Designing a minibinder against a high-potential iron-sulfur protein

The target is a high-potential iron-sulfur protein from a Myxococcales bacterium, possibly a single domain of it.

Target sequence: MATVLIAPSALLGCGKKSLTCTDTAGLSADEVNMRTVLGYVDLSGDPAKPCSTCQLYKPAAPDQCGGCQIMKGPVHPAGTCKSWAKKA

Starting binder sequence: SPDELIEIIERHAEELRRTGKGSEDIDDFISAIEALIEYYRKHHKSPKGRELIKELIRVLIKRAERLKKKYDNPVLDNFLKAFKELLRELN

Predicted structure:
């Protein structure tokens, strides 16, 4: 009965709390430093300004890092930076 | 020159800090401008750095336009002029 493995893992989002989006392997120094000067963090201290509601956010699957128009590399939906912008 | 425009933008940020005191969205804008200035000084000689600078400037232009609709502060027009000229000179 191999079907037992399907329901608990896929639907409940187990492991969602372990998502990190800080891996910048493969980025140039220019690209890494843009994240640094913008103060990118995986978890916003302001619940009103997460990447997931930012105009610049490029969404991906819910359990994956997304992207950003101005920062290369992975971006956490709960993260933020200094250039967070409200959607028009 | 781009270097001169960055110095002008820095001066405008200092002026805006004095005239826009107490507004969270103005403070956020200034913080992003300070990040732009820091990044420019380290990365403007790199073609990839210039491309990333231009993308950030485009975002800041849109932000300044939104702030201009909310605030009657002439410094915001000065930012728009400087940002647009800097974009042109970084091409």
């Amino acid at each position: 009965m191999a079907t037992v493995l399907i329901a608990p893992s896929a639907l409940l989002g187990c492991g969602k709390k372990s998502l990190t989006c800080t891996d910048t392997a493969g980025l140039s120094a220019d690209e890494v430093n843009m994240r640094t000067v913008l103060g990118y963090v995986d978890l916003s201290g302001d619940p009103a300004k997460p990447c997931s509601t930012c105009q610049l956010y490029k969404p991906a699957a819910p359990d994956q890092c997304g992207g950003c128009q101005i920062m290369k590399g992975p971006v956490h939906p709960a993260g933020t930076c200094k250039s967070w912008a409200k959607k028009a | 020159s781009p270097d001169e425009l960055i110095e002008i933008i820095e001066r405008h940020a200092e002026e805006l800090r004095r005239t826009g005191k107490g507004s969270e969205d103005i403070d956020d804008f200034i913080s992003a401008i300070e990040a732009l200035i820091e990044y420019y000084r380290k990365h403007h000689k790199s073609p990839k750095g210039r491309e990333l600078i231009k993308e950030l400037i485009r975002v800041l232009i849109k932000r300044a336009e939104r702030l201009k609709k909310k605030y009657d502060n002439p410094v915001l027009d000065n930012f728009l002029k400087a940002f647009k000229e800097l974009l042109r000179e970084l091409n």

Every structure and outcome here is a computed prediction, with no laboratory measurement behind it.

What happens when the first trial gives the binder E24S, L52W and R63A? Predicted binding is far weaker, and the binder cannot be placed reliably. In the parent sequence, the best design so far, E24 forms a salt bridge with target K49, L52 rests against target D30 and E31, and R63 hydrogen-bonds to the backbone of target S83 and W84. The substitutions remove two polar links and add bulk, any of which may matter.

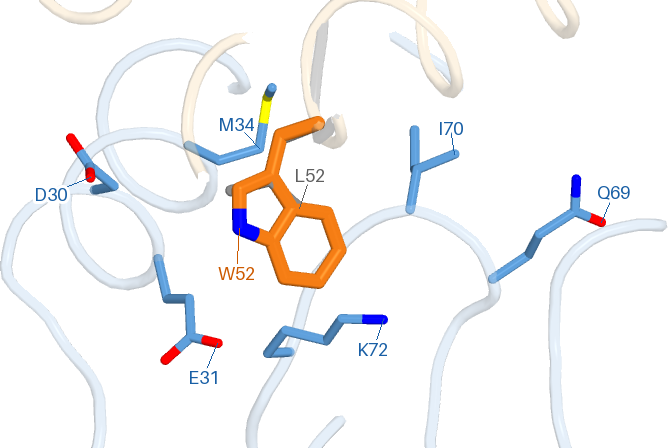
L52W overlaid on the parent's pose near target D30, E31 and M34, with the old side chain gray, the new one orange and target residues blue. Only one of the repeated predictions is pictured each time, with dashes for its possible hydrogen bonds; the text counts only contacts that most of the models share.

How does the binder fare with A32H, H43K and I53M? It ranks worse. On helix 2, H32 gains contact with target K82 and a hydrogen bond to target S83, but K43 gives up the histidine's hydrogen bonds to target D30 and N33. Position 53 only grazes target M34 either way. The loss at 43 may outweigh the gain at 32.

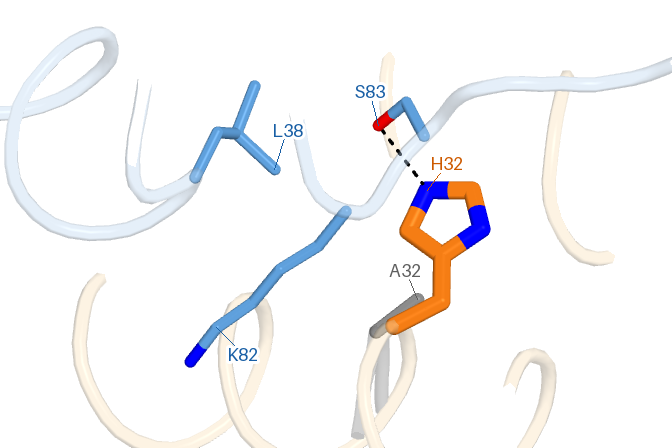
A32H beside target L38, K82 and S83.

What about S46W and K48Y? The predicted loss is large, and no dependable binding mode emerges. The binder's loop residue S46 normally hydrogen-bonds to target D30, while K48 on helix 3 pairs with target E31. Bulky, uncharged rings probably suit these two carboxylates poorly.

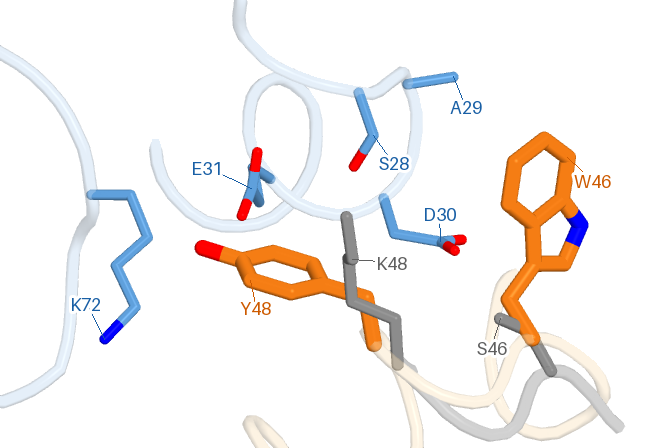
S46W and K48Y overlaid on the parent's pose near target D30 and E31.

Where do E38Q, Y39M and L52E lead? The design ranks far worse, with its placement uncertain. In the parent, E38 touches target V37, and Y39 lies across target N33, M34 and V37 while hydrogen-bonding to the backbone of target D30. Methionine lacks both ring and hydroxyl, and a glutamate at 52 could repel target D30 and E31.

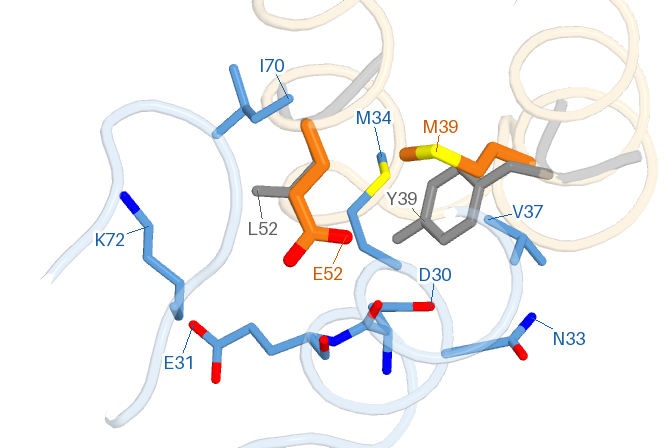
Y39M and L52E overlaid on the parent's pose near target D30, E31, M34 and V37.

What follows from Y39D, K42R and K48R? Predicted binding is much weaker, and the arrangement is unresolved. The arginines preserve the charges of K42, which skims target N33, and K48, which pairs with target E31. Y39D is the likeliest cause, since it puts a short acid where a broad ring covered target M34 and V37.

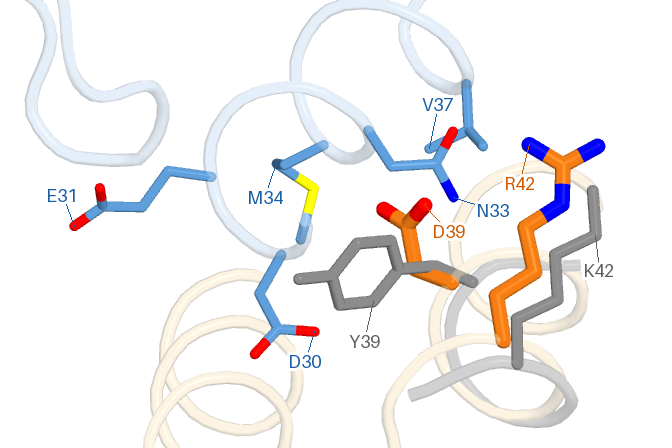
Y39D and K42R overlaid on the parent's pose near target N33, M34 and V37.

How does helix 3 respond to I53S, L56V and V59A? The result is a large predicted loss, without a trustworthy pose. I53 has little contact with the target, but the binder's L56 meets target M34 and L38, and its V59 meets target L56. Shrinking all three probably leaves this hydrophobic surface poorly filled.

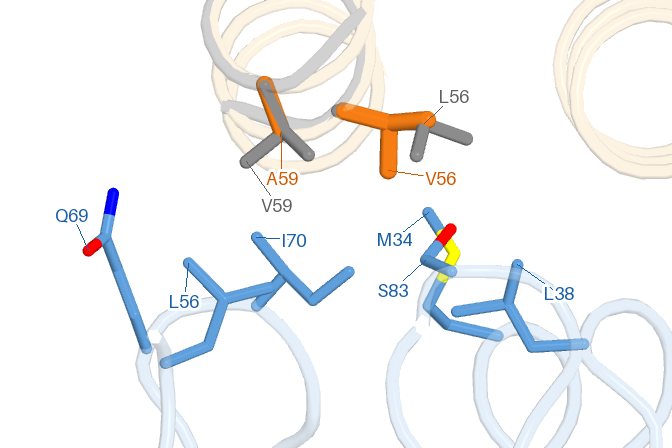
L56V and V59A overlaid on the parent's pose near target M34, L38 and L56.

What do G49A and L56F do on the same helix? Predicted binding is stronger, and this becomes the parent sequence. A49 settles against target D30, which glycine hardly reached, and alanine generally favors a helix. F56 keeps target M34 and L38 and extends to target I70 and S83, suggesting that the ring fills spare room. Elsewhere, the binder's V59 gains target I70, while its H43 loses target D30 and its A35 loses target V37. Either substitution could contribute.

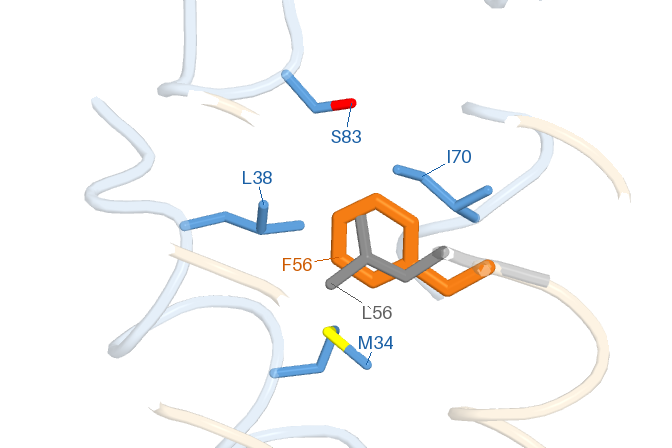
L56F among target M34, L38, I70 and S83.

What if the next trial adds H43Q and A49Y? It ranks far worse. Q43 only brushes target A29, D30 and N33, whereas histidine sat against N33. Y49 still meets target D30, but the binder's K48 loses that residue, F56 loses target S83, and R63 loses its bond to target W84. Despite a few new contacts, the larger side chain at 49 may be shifting the helix.

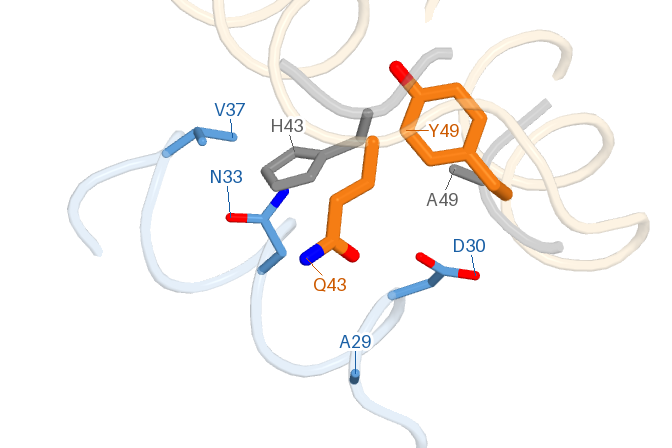
H43Q and A49Y near target A29, D30 and N33.

How do D28L, E38R and F56W compare with the parent? Predicted binding is far weaker, and the binder finds no convincing position. Leucine cannot form D28's salt bridge with target K49, arginine reverses the charge beside target V37, and tryptophan may overfill the space between target M34, L38 and I70. Their effects cannot be separated.

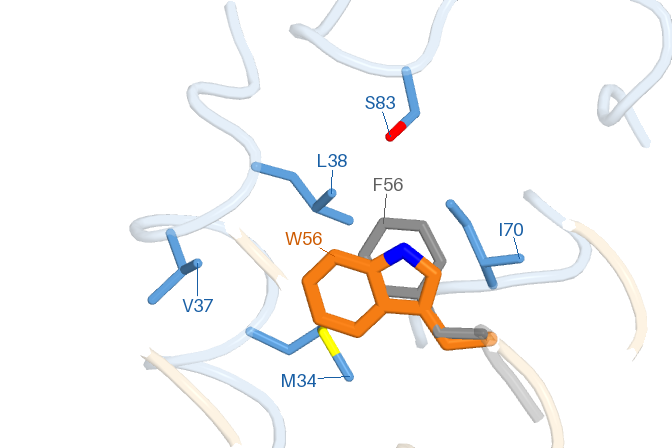
F56W with target M34, L38, I70 and S83.

What comes of A35I, E38L and L52F? Together they bring a large predicted loss and an uncertain pose. The original side chains contact target K82, V37 and the D30/E31 pair, respectively. All three replacements are hydrophobic, and the added bulk at 35 and 52 may crowd the interface.

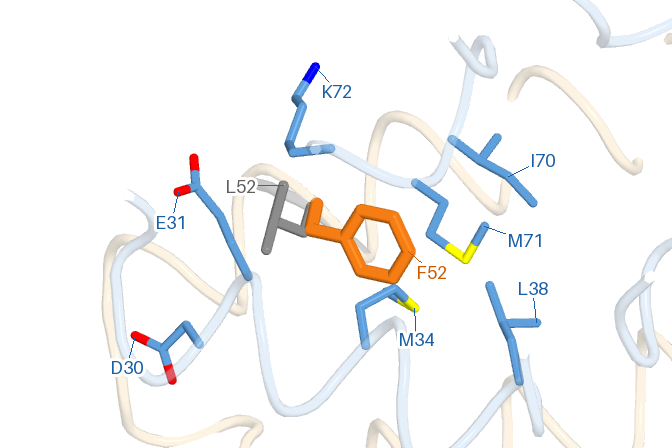
L52F overlaid on the parent's pose near target D30, E31 and M34.

And if E38L is paired with E55D? The design ranks far worse. L38 on the binder touches target V37 just as glutamate did, and position 55 goes from faint contact with target Q69 and I70 to faint contact with I70 alone. These small differences do not explain the result.

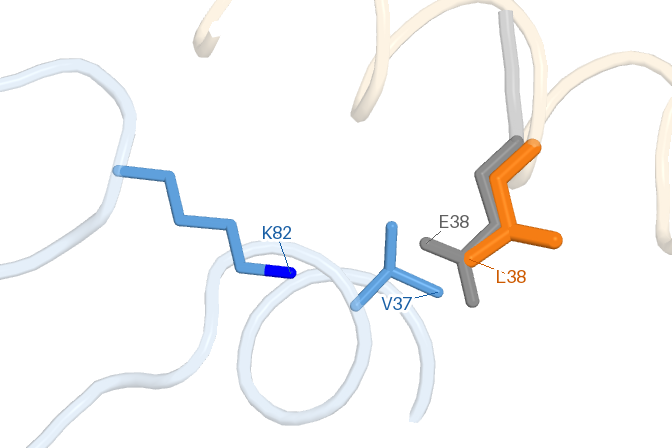
E38L near target V37 and K82.

What is the effect of D28N, L52M and E55D? Predicted binding is weaker. N28 turns the salt bridge with target K49 into a hydrogen bond, and D55 has no lasting contact. M52 keeps target D30 and E31 and adds M34, while the binder's R63 and R66 gain hydrogen bonds to target S83 and Q55. The lost charge pair or the shorter acid may cost more than these additions return.

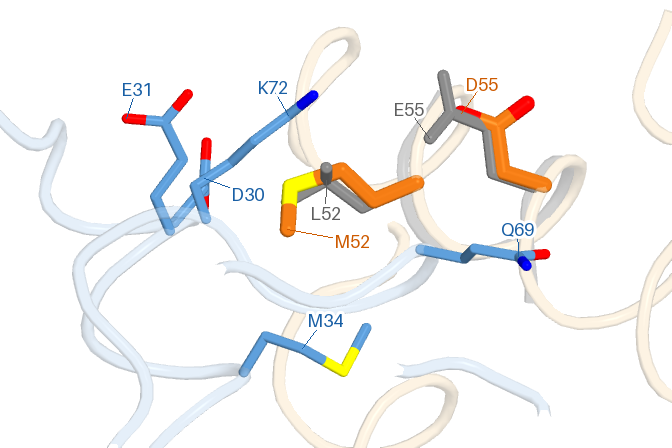
L52M and E55D near target D30, E31, M34 and Q69.

How do E24A and K48R rank? They come out about level with the parent, which is kept. R48 preserves the salt bridge to target E31. A24, on helix 2, gives up the salt bridge to target K49 but also removes a negative charge near target D46, so attraction and repulsion may roughly cancel.

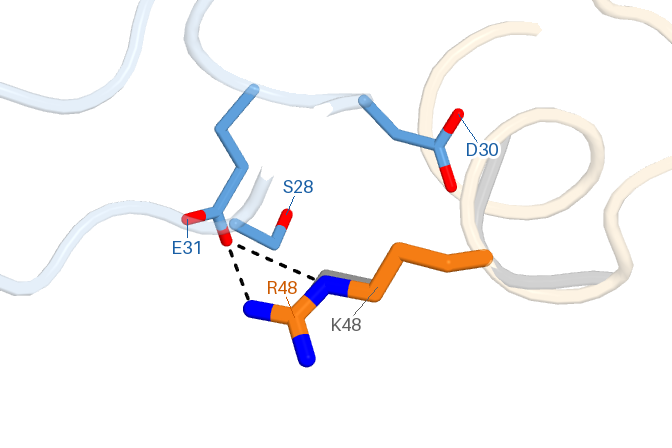
K48R beside target S28, D30 and E31.

What happens with E24S, H43Y and F79L? There is a predicted gain, and all three pass into the parent sequence. S24 removes the acid near target D46 and only grazes target K49. Y43 lies against target N33 as histidine did, perhaps with a better-fitting ring. Position 79, on helix 4, has no persistent target contact before or after, so any effect is probably indirect. The contacts do not reveal which substitution helps.

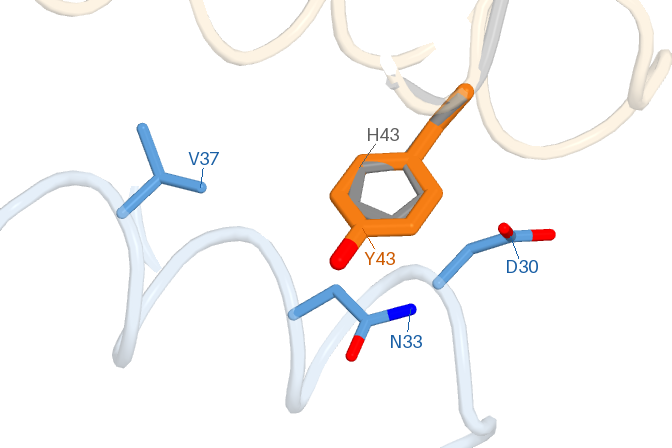
H43Y near target D30, N33 and V37.

What do L52R and E55Q make of this parent? Predicted binding is much weaker, with no reliable docking. Arginine might seem suited to target D30 and E31, but leucine's compact shape may matter more than charge here. E55 hydrogen-bonds to target Q69 in the parent, and neutralizing it could also contribute.

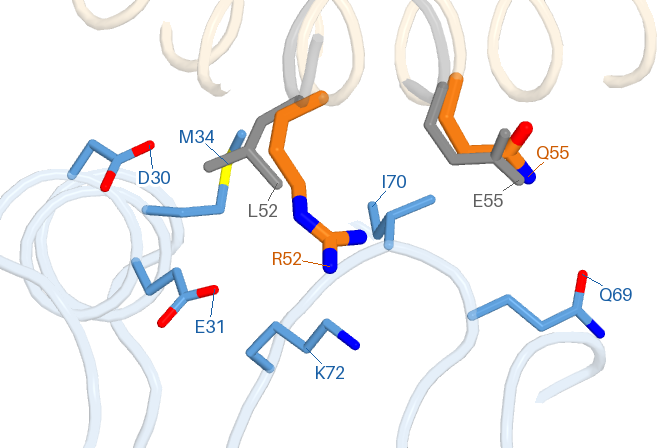
L52R and E55Q near target D30, E31 and Q69.

How does the interface take D28E, A35Y and F56M? The design ranks far worse, and its pose is in doubt. E28 lengthens the acid that pairs with target K49, Y35 puts a large ring where alanine met target K82, and M56 removes the ring between target M34, L38, I70 and S83. Crowding at 35 and poorer filling at 56 are both plausible.

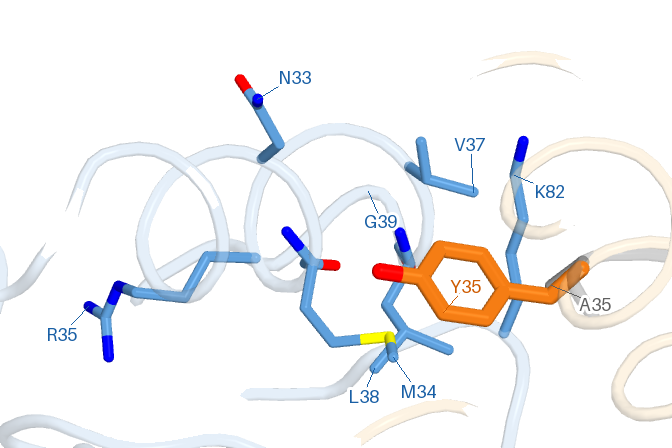
A35Y overlaid on the parent's pose near target V37, L38 and K82.

What about K48R, V59R and R66N? Predicted binding is essentially unchanged, and the parent stays. R59 keeps valine's contacts with target L56, Q69 and I70 and adds a hydrogen bond to Q69. R48 stays against target D30 but this time loses the salt bridge to E31, which may offset that gain. Position 66 remains only loosely near target Q55 and A88.

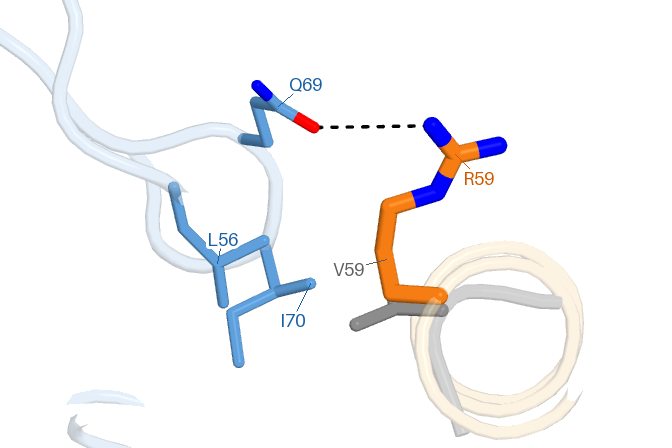
V59R beside target L56, Q69 and I70.

The best design overall carries E24S, H43Y, G49A, L56F and F79L. It ranks far better than the start, and its interface is predicted with confidence.

Final binder sequence: SPDELIEIIERHAEELRRTGKGSSDIDDFISAIEALIEYYRKYHKSPKARELIKEFIRVLIKRAERLKKKYDNPVLDNLLKAFKELLRELN

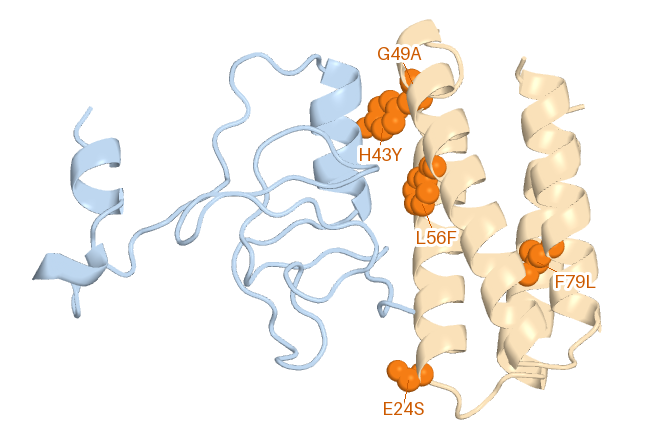
The final complex, with the target pale blue, the binder pale orange and side chains that differ from the start as orange spheres.

What, then, does this target want from a binder? The predictions favor two aromatic side chains on its hydrophobic surface: Y39 over target M34 and V37, with a hydrogen bond to the D30 backbone, and F56 among target M34, L38, I70 and S83. Beside them, the binder's V59 covers target L56 and I70, and an arginine's long stem appears able to do the same. Around target D30 and E31, they favor a hydrogen-bond donor at binder position 46, a positive charge at 48, alanine at 49 and leucine at 52. The binder's Y43 against target N33, D28 paired with target K49, E55 bonded to target Q69 and R63 bonded to the backbone of target S83 and W84 complete the rim, while position 24 needs no acid.

The predictions argue against bulk at binder positions 35 and 49, against losing the ring at 39, and against trading F56 for tryptophan or methionine. Every design that replaces E38, L52 or E55 also ranks worse. Since substitutions always come in groups, these are patterns across trials, and no single position's effect is established.